# Nanobody design against a CheX-like domain protein

The site on this chemotaxis phosphatase CheX-like domain-containing protein from Eubacteriales posed a problem of mixed chemistry. Its helices placed greasy and aromatic side chains beside charged ones, next to a glycine-rich loop, and a binder had to cover nonpolar surface without stranding polar groups. All structures and binding outcomes here were computed, not measured.

Target sequence: MEMDMVSKAFEQAFVSVSQKLLGLQLQRRKQDNGIFLQQPVRQIMICTSGYLRMEIICDMPESMVLQIVSKMYGGGLPPDEQIPLYIKEYINIVCGHGVSSLNNTLKKVSRLSVPFYQSEIRHEDVMKEQMDVIFDTEIGTMQVELHYSGVE

Starting nanobody: EVQLQASGGGFVQPGGSLRLSCAASGSLRRFLRVGWFRQAPGKEREFVSAIHTGGFEESYYADSVKGRFTISRDNSKNTVYLQMNSLRAEDTATYYCAPSKGSGDLDEYAYWGQGTQVTVSS

Here is the predicted structure of the unmutated complex.
């Protein structure tokens, strides 16, 4: 039950922020029927601490990353070394809305880490409960992995 | 290397207004965000406001300045502005603008340029 509340909060954050910032329509897929993401796939991770201890991993095709970054940048692409900055900011804004929604609903405080991109990602396998949220969009399919290690 | 320079400070009476400028030596699009910070003597640096400088315009304000200060940008002039209205004595500080250091953390900015002094006489 609590994971359903969490997944709905992040689903709503992804949908609303993506539409507002990018004009990108995300539709949550109802069933995971053998998802394949177009290679190469890029990962962005952000963590929560405080009440909820989660790892949130966004998996998306590189082509999708570049299109999101282009919209964030205002057309065209920034220099290659700046691409991670823009995609991290997108994830930070989205997940900030999700955590804020959960803090209001749960009357408890959770906080976000800074995001990690690709080789910066570090996993802790302390306690695993995982729920995937899959979005189909006009620019591709992406997956959000919600890893939940518990409340503290 | 693109540099940011704050200007437009001065002396003003309580209730008055000032407009600060943060001029870049190159394209603002090279930064993810530009932020304004202030520091009064003997106090720690405090966040004032920030604005995204790319393809969308989101802005952020400290609670202490919300409703009184407005951040904006003119990318054609590579300049970010801070319009400060209804100024109070506690707004007295040196104001700095800085580019974001990285994604995700509004409090992390790469460097401090020279500031501009704002003095609100009581």
């Amino acid at each position: 039950m609590e994971m359903d509340m969490v997944s709905k909060a992040f689903e709503q954050a992804f949908v609303s922020v993506s539409q507002k910032l990018l004009g990108l329509q995300l539709q949550r897929r109802k069933q995971d029927n053998g998802i394949f993401l177009q290679q190469p796939v890029r990962q962005i991770m952000i963590c929560t601490s405080g009440y909820l201890r989660m790892e949130i991993i966004c998996d998306m095709p590189e082509s999708m990353v570049l299109q999101i970054v282009s919209k964030m940048y205002g057309g065209g692409l920034p220099p290659d070394e700046q691409i991670p900055l823009y995609i991290k900011e997108y994830i930070n804004i989205v997940c900030g809305h999700g955590v804020s929604s959960l803090n209001n609903t749960l009357k408890k405080v959770s906080r976000l880490s800074v995001p990690f991109y690709q080789s910066e990602i570090r996993h802790e396998d302390v306690m695993k409960e995982q729920m995937d949220v899959i979005f189909d969009t006009e620019i591709g399919t992406m997956q959000v992995e919600l890893h939940y290690s518990g409340v503290e | 290397e693109v540099q940011l320079q704050a200007s437009g400070g001065g002396f003003v009476q309580p209730g008055g207004s000032l407009r600060l400028s943060c001029a870049a030596s190159g394209s603002l699009r090279r930064f993810l965000r530009v932020g304004w910070f202030r520091q009064a003597p003997g106090k720690e640096r405090e966040f004032v406001s920030a604005i995204h400088t790319g393809g969308f315009e989101e802005s952020y304000y400290a609670d202490s300045v919300k409703g009184r200060f407005t951040i904006s940008r003119d990318n054609s002039k590579n300049t970010v502005y801070l319009q400060m209205n209804s100024l109070r004595a506690e707004d007295t500080a040196t104001y700095y603008c800085a580019p974001s250091k990285g994604s995700g953390d509004l409090d992390e900015y790469a460097y401090w340029g020279q500031g501009t002094q704002v003095t609100v006489s009581s």

Numbering is sequential along each chain and follows no antibody scheme. A script chose the mutations, applying each set to the template, meaning the best design so far.

## 1. H52N and G55V

The mutant with H52N and G55V was predicted to bind worse than the starting nanobody, which remained the template. In the binder's CDR2, His52 had hydrogen-bonded to target Glu89, and Gly55 had formed a backbone-to-backbone hydrogen bond with target Met72. The mutant could not be placed reliably, so either mutation might have been responsible.

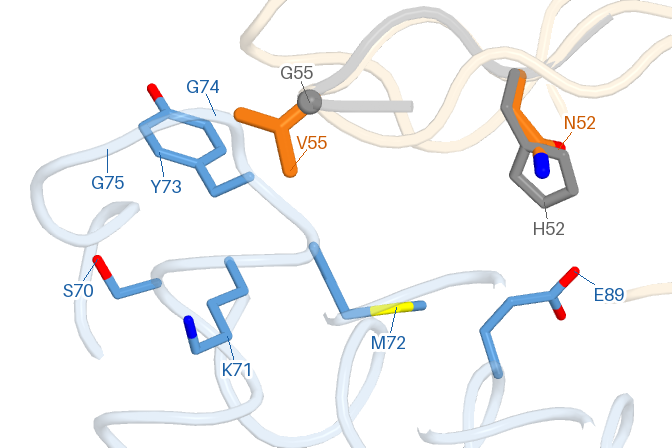
H52N and G55V laid onto the template's pose near target Met72 and Glu89, with old side chains gray, new ones orange and target residues blue. In every panel, a dashed line is a polar contact in that particular model; the description keeps to bonds found in a majority of the models.

## 2. R30N and L32R

R30N and L32R, both in CDR1, gave worse predicted binding and were dropped. Binder Arg30 had only grazed target Gln82, whereas Leu32 had rested against target Tyr86 and Glu89. No dependable pose emerged, but a charged arginine may have been a poor substitute for leucine's hydrophobic packing.

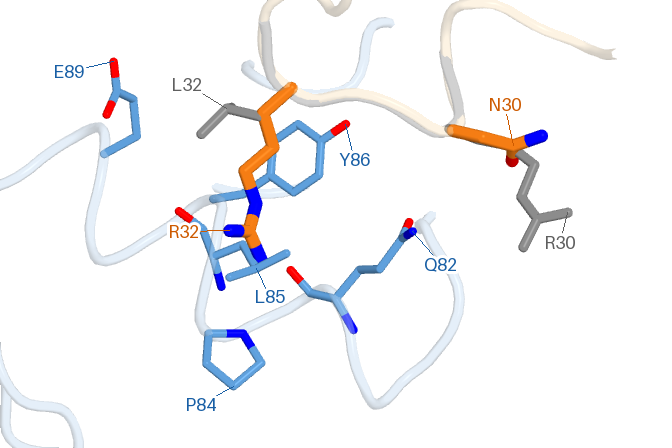
R30N and L32R laid onto the template's pose near target Gln82, Tyr86 and Glu89.

## 3. G54M and G55A

With G54M and G55A, the nanobody was predicted to bind worse, and the template stood. Binder Gly54 had brushed target Met72, Tyr73 and Gly74, beside the backbone bond from Gly55. The mutant's position was uncertain; added side chains may have crowded this close approach.

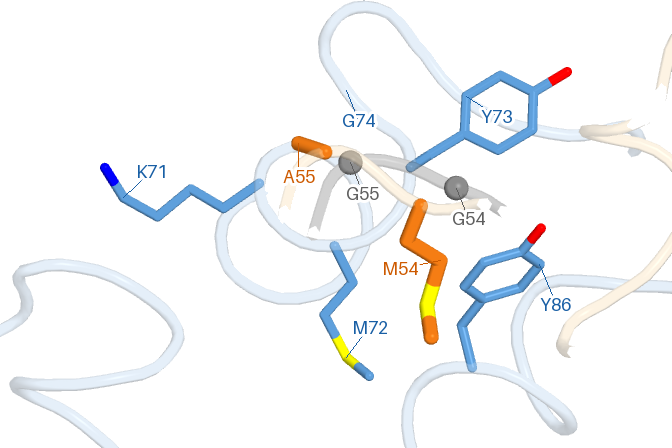
G54M and G55A near target Met72, Tyr73 and Gly74.

## 4. R29S and H52F

Predicted binding was worse for R29S with H52F, so neither was kept. Binder Arg29 had lain against target Tyr73, with hydrogen bonds to the Gly75 backbone and Tyr86. Serine lacks that reach, and phenylalanine cannot reproduce the His52 hydrogen bond to target Glu89. These explanations were inferences, since no clear pose was found.

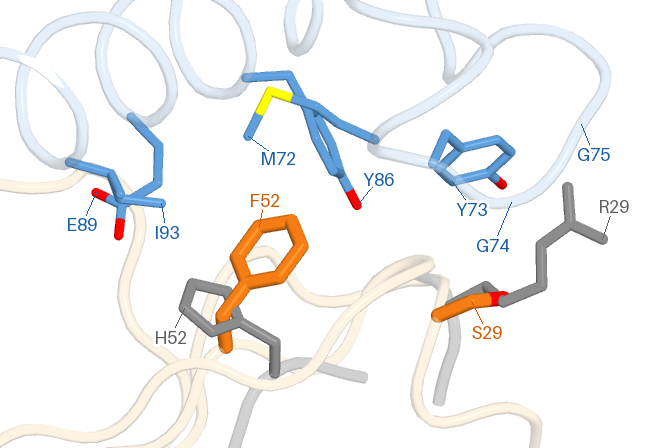
R29S and H52F near target Tyr73, Gly75, Tyr86 and Glu89.

## 5. G54Y, G102A and D105N

The combination of G54Y, G102A and D105N was predicted to bind worse and was discarded. Binder Gly102 and Asp105, in CDR3, had made no lasting contact. Although the mutant's placement was unresolved, suspicion fell on the large ring introduced where Gly54 had skimmed the target.

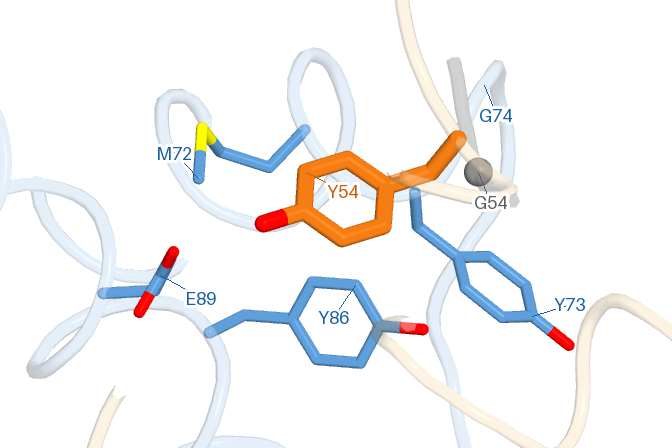
G54Y laid onto the template's pose near target Met72, Tyr73 and Gly74.

## 6. L32N and F56L

L32N with F56L was also predicted to bind worse, leaving the template unchanged. Binder Phe56 had covered a hydrophobic patch of target Leu21, Met72 and Ile93. Leucine offered less surface there, while asparagine made position 32 polar. Without a trustworthy pose, neither effect could be confirmed.

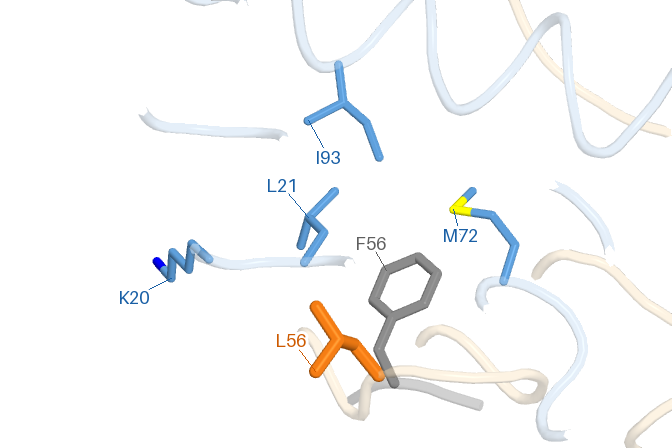
F56L laid onto the template's pose near target Leu21, Met72 and Ile93.

## 7. L32M and K101Y

The L32M and K101Y mutant was predicted to bind better and became the template. Binder Met32 kept leucine's packing against target Tyr86 and Glu89 and also reached Leu85. In CDR3, Tyr101 settled against the same Leu85, where Lys101 had made no persistent contact. Covering this leucine plausibly explained the gain, though the mutations could not be credited separately.

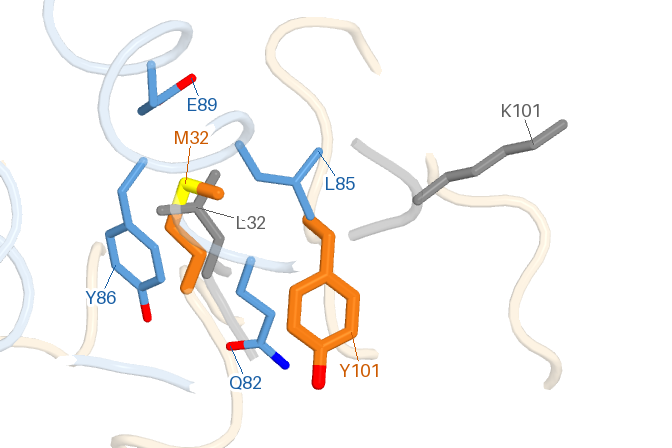
L32M and K101Y near target Leu85, Tyr86 and Glu89.

## 8. F31I and G55F

Far worse binding was predicted for F31I with G55F, and both were rejected. Binder Phe31, in CDR1, had made only glancing contact with target Tyr86. The mutant had no convincing pose, perhaps because a phenyl ring obstructed the backbone pairing of position 55 with target Met72.

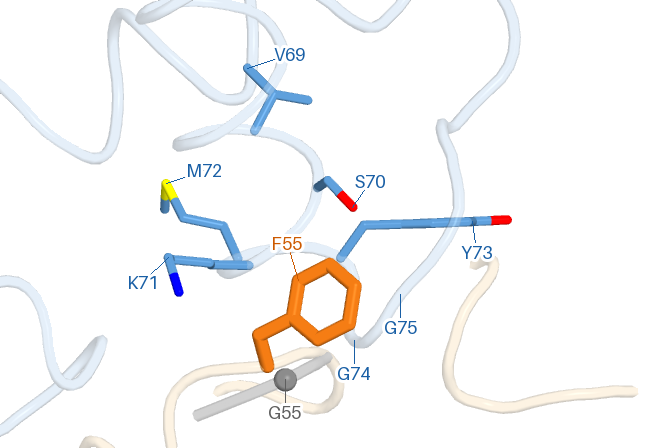
G55F laid onto the template's pose near target Lys71, Met72 and Gly74.

## 9. G55R and Y101P

G55R and Y101P made predicted binding far worse and were not retained. The template had used Gly55 to pair with target Met72 and Tyr101 to cover target Leu85. Arginine added bulk at the former, and proline removed the ring at the latter. Both were plausible causes, but the complex was too uncertain to interpret.

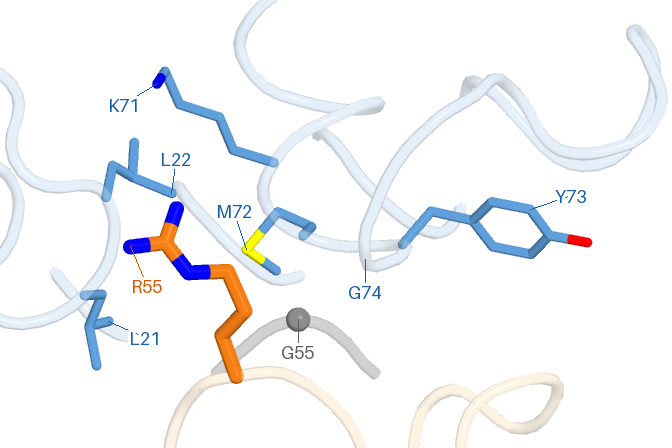
G55R near target Leu21, Met72 and Tyr73.

## 10. F56I and E58Y

With F56I and E58Y, the nanobody was predicted to bind far better, and this mutant became the template. Binder Ile56 held on to target Leu21 and Met72 but gave up Ile93. Whereas Glu58 had simply rested on Leu21, Tyr58 packed against both Leu21 and Ile93 and hydrogen-bonded to target His97. The binder's framework Tyr60 also came against target Glu89.

The pair apparently shared out the hydrophobic patch, with tyrosine supplying both a ring for nonpolar surface and a hydroxyl for the neighbouring histidine.

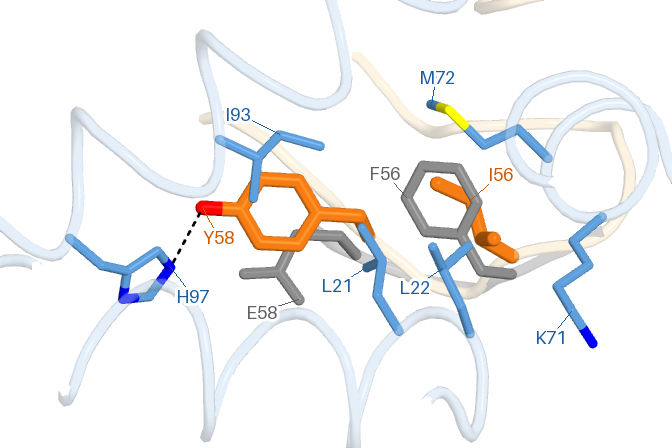
F56I and E58Y near target Leu21, Met72, Ile93 and His97.

## 11. R33K and A110G

R33K with A110G left predicted binding about the same, so the template was retained. In CDR1, Lys33 preserved the salt bridge from Arg33 to target Glu89, suggesting that either positive side chain could serve. CDR3 position 110 had no stable contact before or after, and binder Tyr60 lost its packing on Glu89.

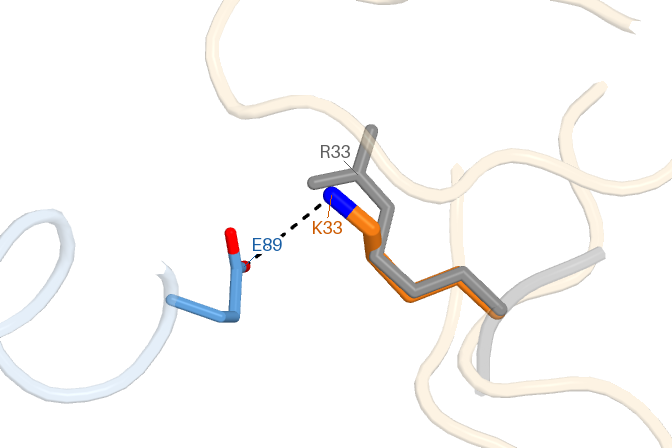
R33K beside target Glu89.

## 12. G55Y and I56V

The G55Y and I56V mutant was predicted to bind far worse and was set aside. Binder Val56 still met target Leu21 and Met72, as isoleucine had. Tyr55 leaned on target Gly74, but the backbone hydrogen bond to Met72 was gone. That loss seemed the likelier cause, although valine's smaller size may have contributed.

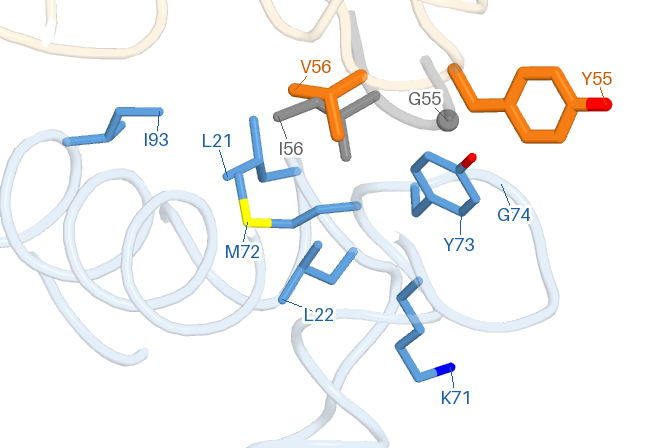
G55Y and I56V near target Leu21, Met72 and Gly74.

## 13. R33K, E57D and D105G

Better binding was predicted for R33K, E57D and D105G, and all three entered the template. Binder Lys33 kept the salt bridge to target Glu89 and also packed against it. Position 57, in CDR2, still only brushed target Leu21, and position 105 stayed without a consistent contact. Since R33K had brought no gain alongside A110G, the contacts did not fully explain this result.

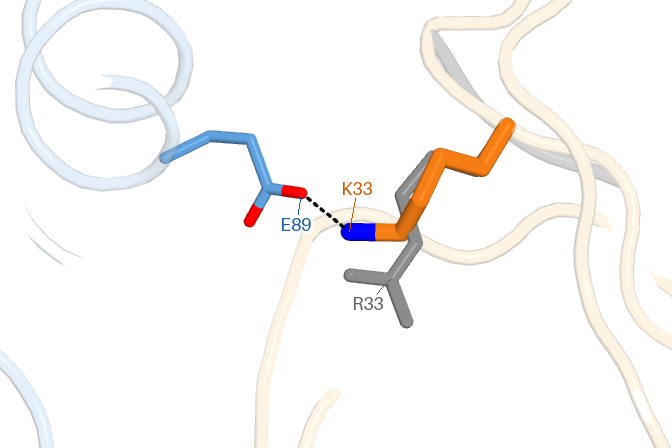
R33K beside target Glu89.

## 14. R29S and M32I

R29S with M32I was predicted to bind far worse and was abandoned. Binder Arg29 had packed on target Tyr73 and hydrogen-bonded to the backbones of Tyr73 and Gly75; Ser29 merely grazed Tyr73 and Tyr86. Ile32 retained target Leu85 and Tyr86 but lost Glu89. Both shorter side chains apparently lacked the necessary reach.

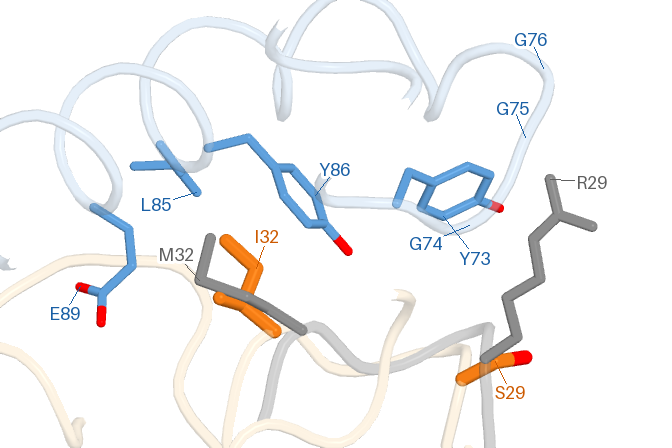
R29S and M32I near target Tyr73, Gly75, Leu85, Tyr86 and Glu89.

## 15. M32W, G54I and G55D

Together, M32W, G54I and G55D gave far worse predicted binding, and the template stayed. Binder Met32 had fitted against target Leu85, Tyr86 and Glu89, while both glycines had lain close to target Met72. Every mutation added bulk, so crowding was plausible, but no reliable pose was available to show it.

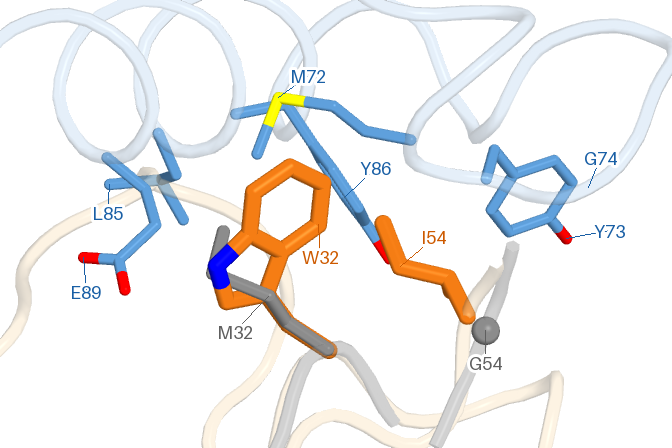
M32W and G54I laid onto the template's pose near target Met72, Tyr73, Leu85 and Tyr86.

## 16. F31I and Y58G

The mutant carrying F31I and Y58G was predicted to bind far worse and was not adopted. Binder Ile31 grazed target Tyr86 much as phenylalanine had. Gly58, however, lost tyrosine's packing on target Leu21 and Ile93 and its hydrogen bond to His97. Binder Tyr60 also lost the hydrogen bond it had by then formed with target Glu89. The contacts pointed mainly to Y58G.

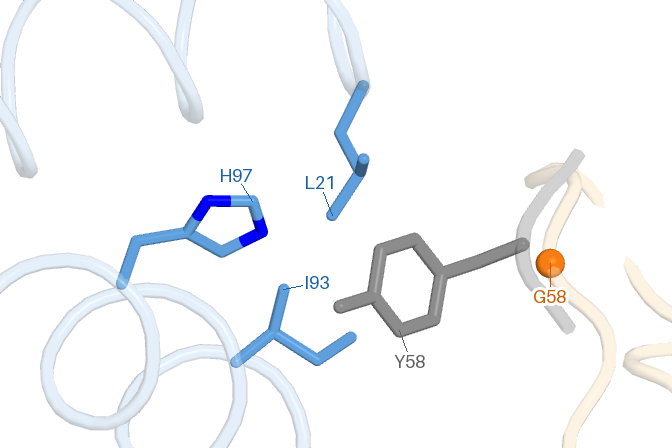
Y58G near target Leu21, Ile93 and His97.

## What the target wanted from a binder

The best design was mutant 13, carrying L32M, R33K, F56I, E57D, E58Y, K101Y and D105G. It had a confidently modelled interface and was predicted to bind far better than the starting nanobody.

Final sequence: EVQLQASGGGFVQPGGSLRLSCAASGSLRRFMKVGWFRQAPGKEREFVSAIHTGGIDYSYYADSVKGRFTISRDNSKNTVYLQMNSLRAEDTATYYCAPSYGSGGLDEYAYWGQGTQVTVSS

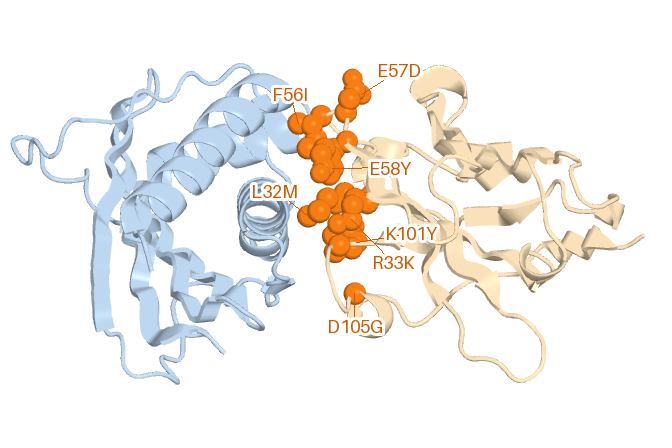
The final complex, with the target pale blue, the binder pale orange and side chains differing from the start as orange spheres.

The predictions favored covering two hydrophobic areas. Binder Ile56 and Tyr58 shared target Leu21, Met72 and Ile93, with the tyrosine also bonding to His97. Flexible Met32 and aromatic Tyr101 covered target Leu85, and Met32 extended over Tyr86.

Target Glu89 was best served by a positive side chain at binder position 33 and hydrogen bonds from His52 and Tyr60. Around target Met72 to Gly75, the predictions favored backbone recognition through the long Arg29 and the minimal Gly55.

They argued against replacing binder Gly54 or Gly55, shortening Arg29, stripping the ring from Tyr58, or making position 32 polar or very bulky. Because mutations always came in groups, these preferences remained inferences. The most consistent was glycine at position 55, where every replacement accompanied worse predicted binding.